Design review of a minibinder against an IS5 family transposase

The target is an IS5 family transposase from Enterobacteriaceae, possibly a single domain of it.

Target sequence: KSVNVSFKTSTRGEIAHLVIDSTGLKVFGEGERKVRKHGKERRRIWRKLHLAVDSNTHEVVCADLSLNNVTDSEAFPGLIRQTHRKIRAAAADGACDTRLCHDELRRKKISALIPPRKGAGYWPGEYADRNRAVANQRL

Starting binder sequence: DLIEKTLKELKKKYGFSETIFKFLKRLSKEVLKFQKNLSKKEIKEAIKDLVIQILSIFKEMLGIYIQ

Predicted starting complex, target first:
């Protein structure tokens, strides 16, 4: 379902702030099927590019090029695992406010900088830090 | 060769760093594997389009203008 594109950085040591985000990526070219009305039309192939970037150095730490149907939260744990360096904090938008993402960060003792969604509820279990963020949003 | 030449021209135009240049070079190679029978002009256009998309996401992710 996805094509991993691994990138290695020249920097070493702890990553203070890793930012994870995704974008749709249009790829021009002739696929196996063409849209060919009145000229040279190229079939656009949509992919998602999932990036993990060190916000201090601006280096791409790792990336994953997936099909459209891979969600941001589904790609998130793999990007964390592909980062073989220690990470102090990881930031992402609310699309990654999922148990899957928070579980991966907790397992690796990484601070989660993921905003809860509006109207987010509390989660039973080991989500105290996340639930505290939910409570703070309600103030 | 064509990828590198094109990216060097774009680096001067948009002013992005050597670190970003190396990333774009590797990404361009991977992306172009999904495309077949492109002319040199089409390859240059595909790379330019890719660069614009990547610089846009970097700006949003980092809150920084990349020159």
């Amino acid at each position: 379902k996805s094509v991993n594109v691994s990138f290695k950085t020249s920097t070493r040591g702890e990553i203070a702030h890793l930012v994870i985000d995704s974008t749709g990526l249009k790829v021009f070219g002739e696929g196996e099927r063409k849209v060919r009305k009145h000229g040279k039309e190229r079939r656009r192939i949509w992919r998602k590019l999932h990036l993990a970037v060190d916000s201090n150095t601006h280096e791409v730490v790792c990336a994953d090029l997936s099909l459209n149907n891979v969600t941001d939260s589904e790609a998130f744990p793999g990007l964390i695992r592909q980062t073989h360096r220690k990470i102090r904090a990881a930031a992402a938008d609310g699309a990654c406010d999922t148990r899957l993402c928070h579980d991966e960060l907790r397992r690796k003792k990484i601070s989660a900088l993921i905003p809860p969604r509006k109207g987010a509820g509390y989660w039973p279990g080991e989500y105290a830090d996340r639930n505290r963020a939910v409570a703070n949003q309600r103030l | 060769d064509l990828i590198e030449k094109t990216l060097k021209e774009l680096k001067k135009k948009y002013g992005f760093s050597e670190t970003i240049f190396k990333f774009l070079k590797r990404l361009s190679k991977e992306v172009l594997k999904f495309q077949k029978n492109l002319s040199k002009k089409e390859i240059k256009e595909a790379i330019k389009d890719l660069v614009i998309q990547i610089l846009s996401i970097f700006k949003e992710m980092l809150g920084i203008y990349i020159q």

All structures and outcomes here are computed predictions, and none has been tested by experiment.

1. S28A/Q35N/M61F is predicted to be harmless, ranking about level with the starting design, which is kept. Binder position 28 has no steady target contact before or after. In the binder's loop, N35 keeps the hydrogen bond to the backbone of target F28 and adds one to G29, but leaves V27. On helix 3, F61 still meets target V19 and D21 while losing L51 and V53. These gains and losses may offset each other.

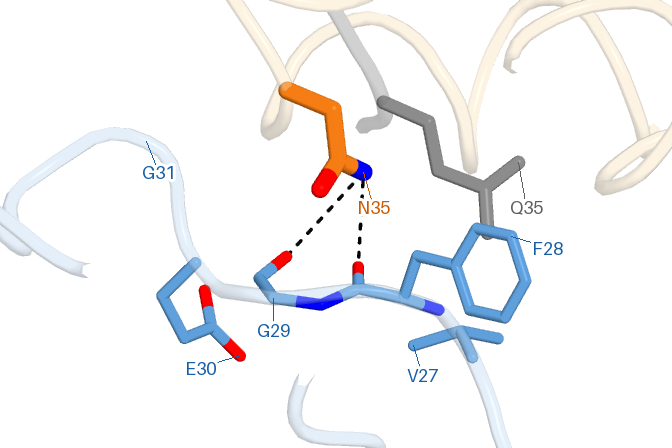
Q35N beside target V27, F28 and G29, with the old side chain in gray, the new one in orange and target residues in blue. Each close-up shows one of several predicted models, with close polar atoms joined by dashes; some don't hold up in repeat predictions, and the text doesn't count them.

2. L62P is predicted to be neutral and is not adopted. The leucine, at the end of binder helix 3, rests against target V53, S55 and H58, whereas the proline makes no lasting contact. Those leucine contacts seem to contribute little at this stage.

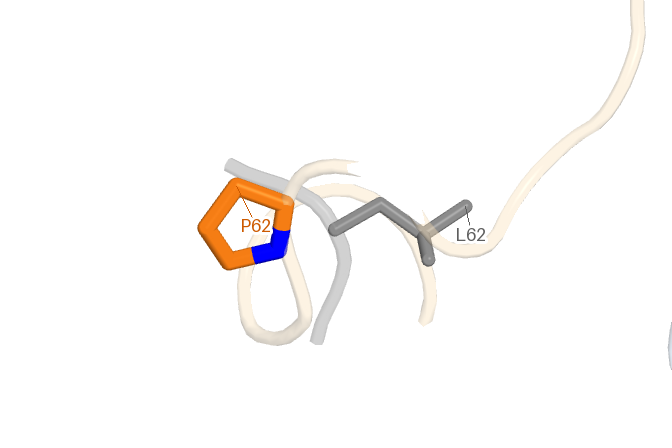
L62P, with the old binder laid onto the new pose and no target residue near enough to draw.

3. D49E/Y65I is predicted to be very helpful, and both substitutions carry forward. On helix 3, binder D49 lies against target F28, while the longer E49 forms a salt bridge with target R44. In the binder's tail, I65 reaches target V19, where the tyrosine had no steady partner. Either the charge pair or the hydrophobic contact could account for the gain.

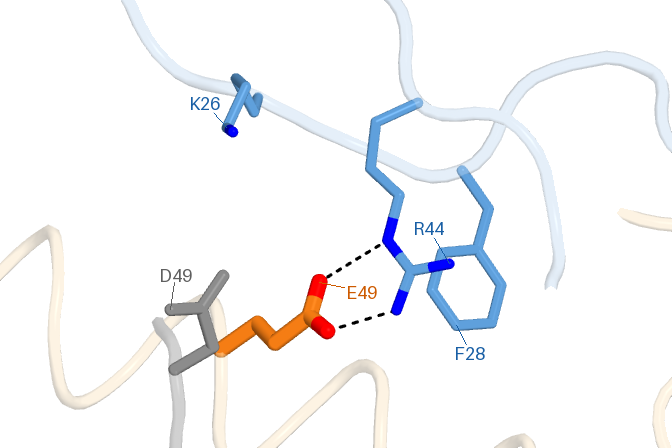
D49E with target K26, F28 and R44.

4. T19N/F23V, on helix 2, is predicted to be helpful and becomes the best design so far. Binder N19 stays against target E59 and adds a hydrogen bond to the backbone of V60, a natural role for an amide beside a strand. The smaller V23 keeps target F7 and V60 but gives up L51. The pose also shifts, bringing binder L27 and I54 onto target L49, so the benefit may come from the new seating as well as the new bond.

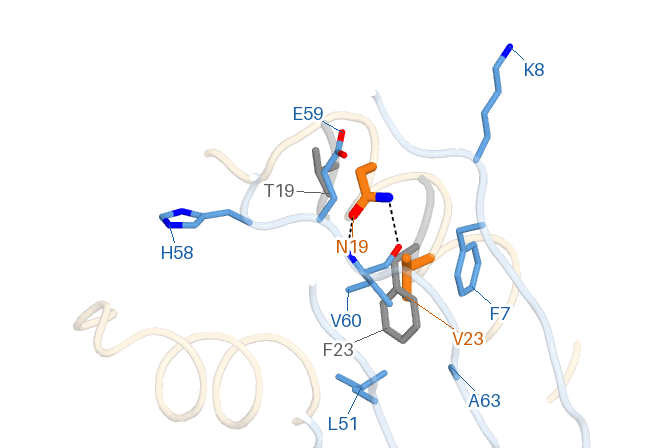
T19N/F23V among target F7, L51, E59 and V60.

5. The pair V31I/E49W is predicted to be harmful and is dropped. Binder residue 31 trades target V27 for L65, and W49 leans on target K26, which the glutamate only grazes in this pose. Binder Q53 loses its hydrogen bond to the K26 backbone. The bulky indole may disturb that bond, and it takes away an acid facing a basic part of the target, but V31I could share the blame.

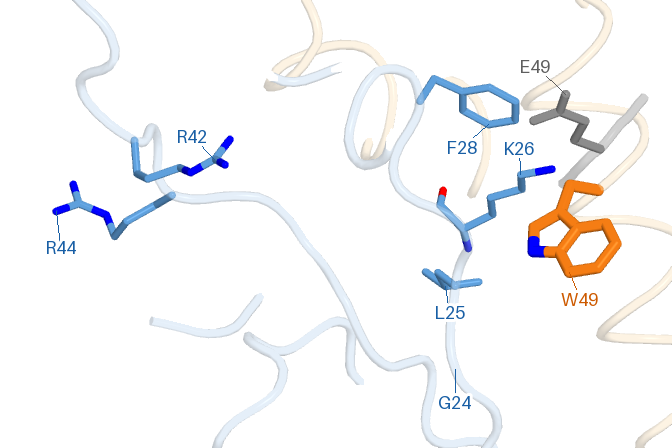
E49W near target K26, F28 and R44.

6. Q35K/M61I is predicted to be harmless but no improvement, so the best design so far stands. Binder K35 exchanges the glutamine's hydrogen bonds to the backbone of target F28 and G29 for a salt bridge with target E32. I61 covers most of the methionine's patch, namely target V19, D21, L51 and V53. Both positions appear to have some latitude.

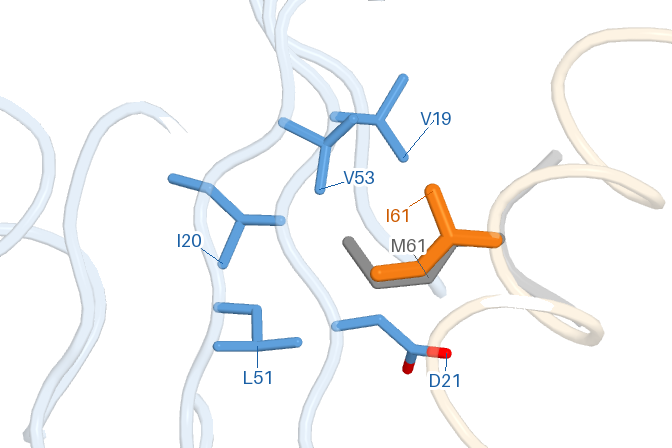
M61I against target V19, D21, L51 and V53.

7. L27Y/Q35D is predicted to be helpful, and the design takes on both substitutions. Where binder L27 touches only target L49, the tyrosine also spreads over V3, V5, F7, A63 and L65 and hydrogen bonds to the backbone of V3 and A63. D35 gives up the glutamine's bonds to the target backbone and forms a salt bridge with target R42, while binder L38 settles against target F28 and R42. This trial alone cannot separate the broader hydrophobic coverage from the charge pairing.

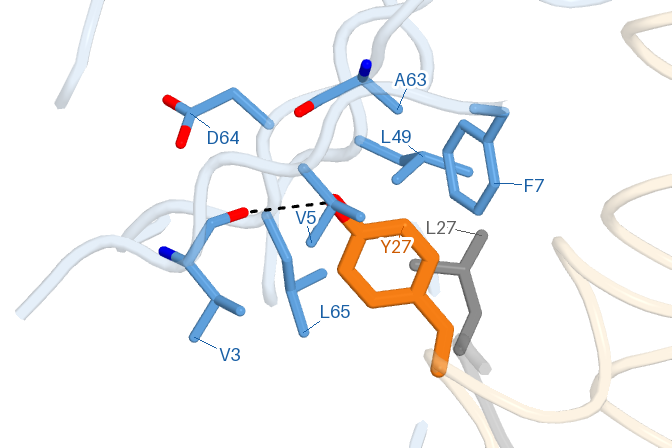
L27Y with target V3, V5, F7, L49, A63 and L65.

8. Together, N19K/E42D is predicted to be very harmful, and neither substitution is kept. The variant has no reliable pose, so its contacts cannot be read. Before the change, binder N19 bonds to the backbone of target V60 and binder E42 pairs with target R42. Lysine may be unable to replace the amide's bond, or the shorter aspartate may reach the arginine poorly.

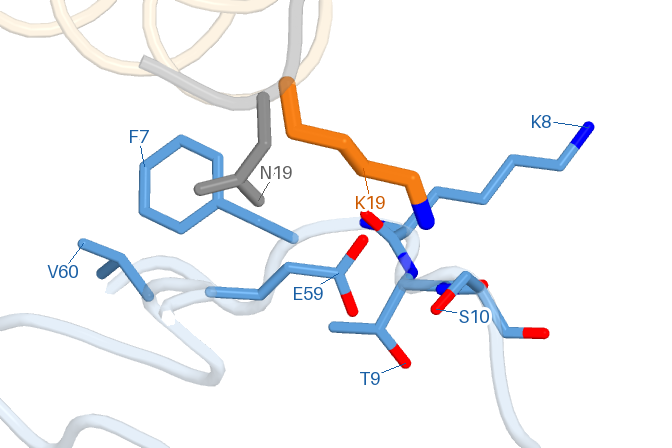
N19K laid onto the earlier design's pose, near target K8, E59 and V60.

9. K22S/L62F/I66P is predicted to be helpful, giving a new best design so far. Binder L62 by now contacts only target H58, and the larger F62 covers V53 and S55 as well. P66 gains a contact with H58, as does binder I64. Binder residue 22 only brushes target F7 in either form, though nearby N19 gains a hydrogen bond to the backbone of target K8. Fuller packing around H58 and the added bond are both plausible causes.

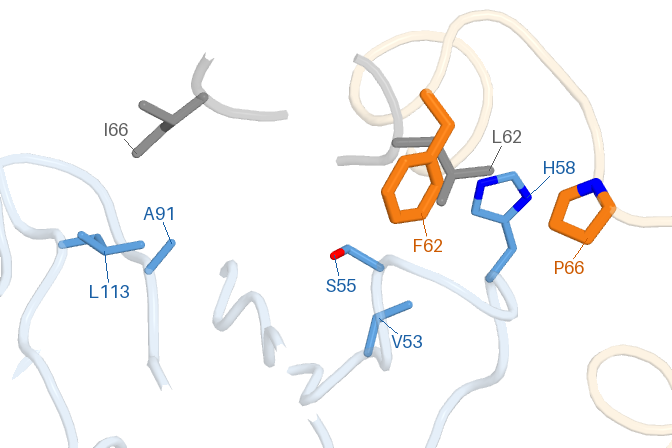
L62F/I66P beside target V53, S55 and H58.

10. N19L is predicted to be strongly harmful and is discarded. The binder can no longer be placed on the target with confidence. Leucine is close to asparagine in size, but its side chain cannot hydrogen bond to the backbone of target K8 and V60. As the only substitution here, it suggests that these polar contacts help fix the binder's position.

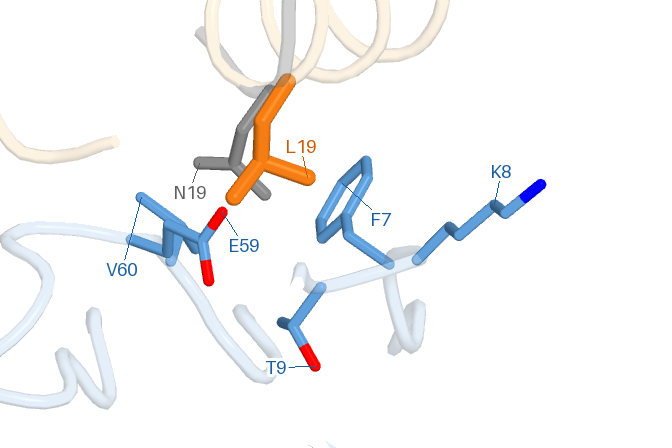
N19L laid onto the earlier design's pose, with target K8, E59 and V60.

11. I57K is predicted to be helpful and is carried forward. On helix 3, the isoleucine sits against target T23 and L51. Lysine leaves L51 but keeps T23, forms a salt bridge with target D21 and hydrogen bonds to the backbone of target S22. The gain belongs to this substitution, probably because the lysine's carbon chain preserves some packing while its amine satisfies a polar, acidic spot.

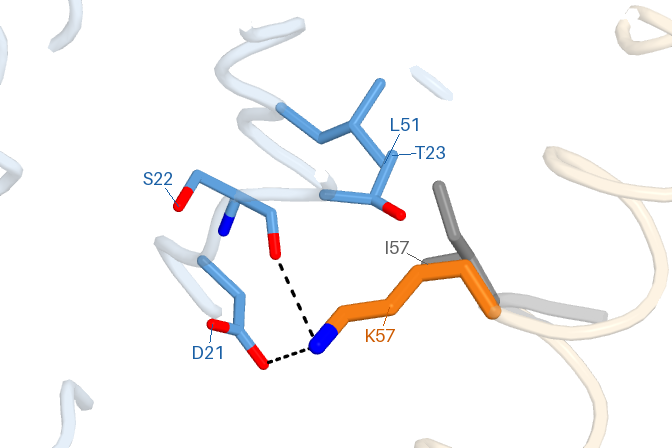
I57K with target D21, S22, T23 and L51.

12. The reversion Y27L is predicted to be harmless, with no gain, and Y27 stays. Leucine retains only target L49, losing the tyrosine's wide hydrophobic footprint and its bonds to the backbone of target V3 and A63. The contacts do not explain why this costs so little. The result hints that Q35D matters more in trial 7, although the surrounding design has since changed.

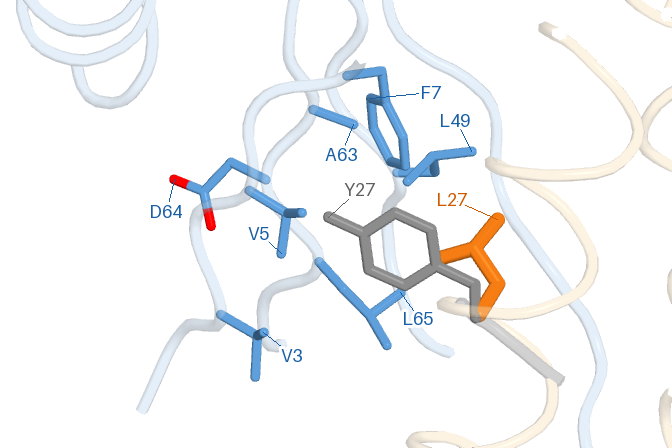
Y27L among target V3, F7, L49 and A63.

13. V23Y/F34M is predicted to be very harmful, leaving the best design so far unchanged. Binder Y23 keeps target F7 and reaches L51 and A63, but loses V60. M34 holds target V27 and I45 while losing R47 and a backbone hydrogen bond with target E30. A bulky ring bearing a hydroxyl may suit the nonpolar site at binder position 23 poorly, though the losses at 34 could also be responsible.

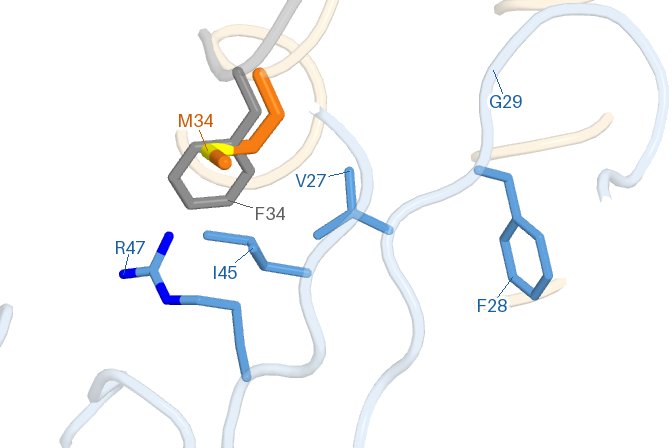
F34M beside target V27, I45 and R47.

14. V23L is predicted to be neutral, and the valine is retained. Leucine keeps target F7 and V60 and adds L51 to no clear benefit. The site seems to accept either aliphatic side chain.

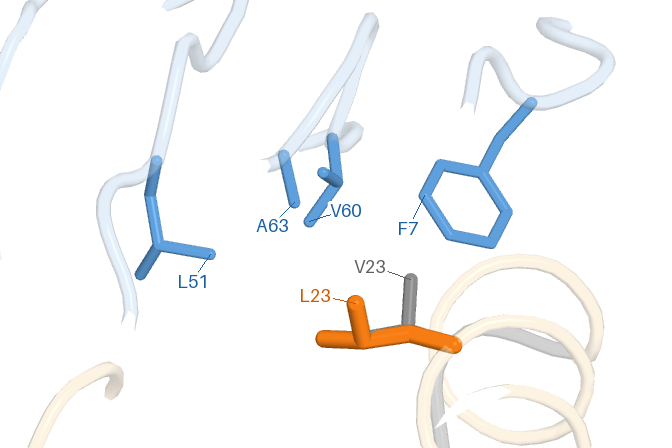
V23L with target F7, L51, V60 and A63.

15. I20S is predicted to be highly harmful and is not kept. The isoleucine only skims target V60, and the serine has no steady contact, so direct contacts hardly explain the drop. Farther away, binder F34 loses target V27 and I45, and binder D35 loses target G29. One possibility is that I20 supports the binder's own helical packing, which a small polar residue would loosen.

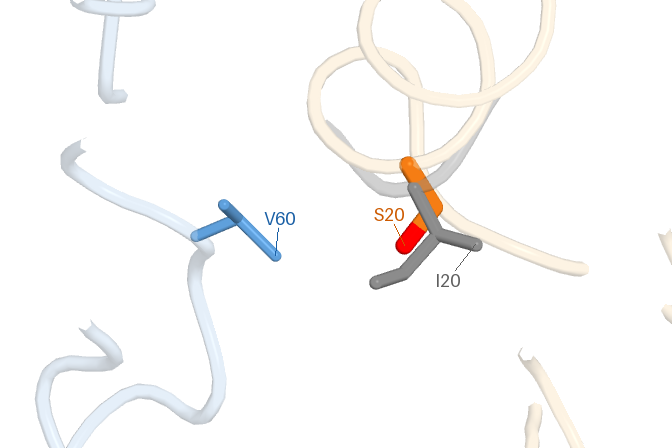
I20S near target V60.

16. F34Y/N37G is predicted to be harmless, about even with the best design so far, and is not adopted. Binder residue 34 moves from target V27, I45 and R47 to G29 and E30. Its backbone also bonds to target R42, as that of N37 did, while G37 scarcely reaches the arginine. Binder D35 loses its contacts with target G29 through G31, but binder V31 gains a backbone hydrogen bond with target F28. The region appears able to rearrange at little cost.

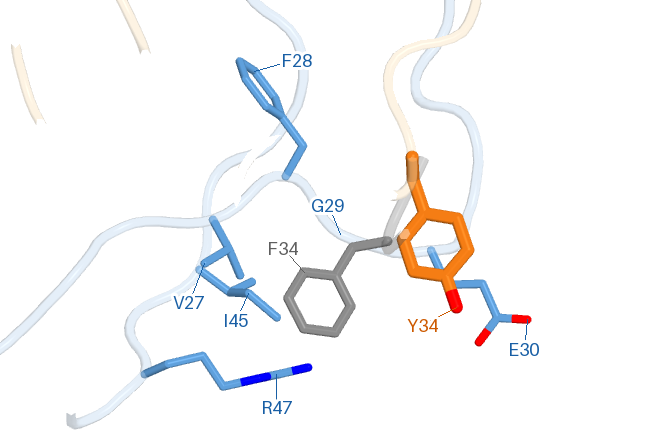
F34Y with target V27, G29, E30, I45 and R47.

17. N19F is predicted to be severely harmful, so the asparagine remains. The variant's placement on the target is too uncertain to yield contacts. Binder N19, on helix 2, rests against target E59 and hydrogen bonds to the backbone of target K8 and V60, bonds that a phenyl ring cannot make. Since the smaller leucine also fares badly here, the missing amide seems a likelier cause than bulk alone.

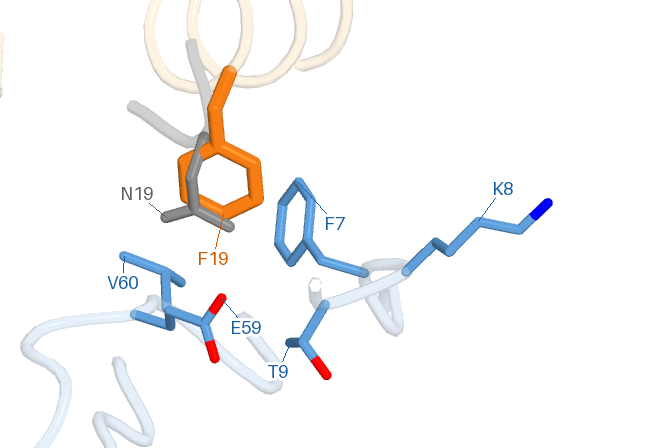
N19F laid onto the earlier design's pose, beside target K8, E59 and V60.

The best design overall comes from trial 11 and carries T19N/K22S/F23V/L27Y/Q35D/D49E/I57K/L62F/Y65I/I66P. It ranks far above the starting design, and its interface is predicted with confidence.

Final binder sequence: DLIEKTLKELKKKYGFSENIFSVLKRYSKEVLKFDKNLSKKEIKEAIKELVIQILSKFKEMFGIIPQ

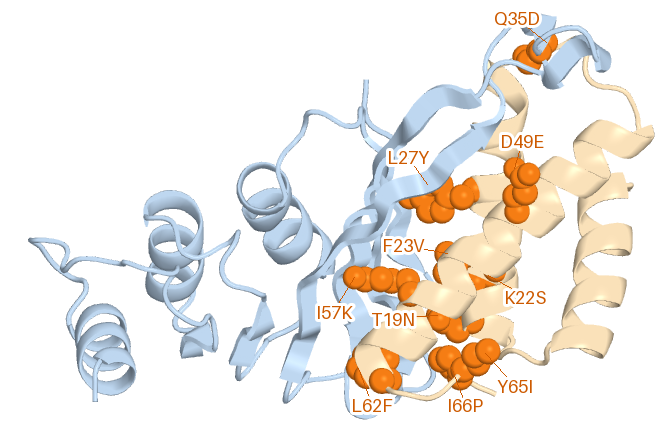
The whole final complex, with the target in pale blue, the binder in pale orange and side chains that differ from the start as orange spheres.

The predictions favor a binder that lays hydrophobic side chains from helices 2 and 3 across the target's strands and secures them with well-placed polar groups. The clearest cases are asparagine at binder position 19, bonding to the backbone of target K8 and V60, and lysine at 57, pairing with target D21. On helix 2, they also favor isoleucine at 20, despite its slight contact, and valine or leucine at 23 against target F7 and V60.

Acidic binder residues at 35, 42, 45 and 49 face target R42 and R44, and binder F62 and P66 gather around target H58. Both arrangements are features of the favored design, although no single substitution isolates their value. Binder position 27 accepts tyrosine or leucine, and within combined substitutions 34 tolerates tyrosine and 61 tolerates isoleucine or phenylalanine. Extra contacts alone do not reliably improve the prediction.

The changes to avoid are those the predictions disfavor: hydrophobic replacements for binder N19, serine at 20, and the pairs N19K/E42D, V23Y/F34M and, less severely, V31I/E49W, in which the responsible substitution remains unresolved.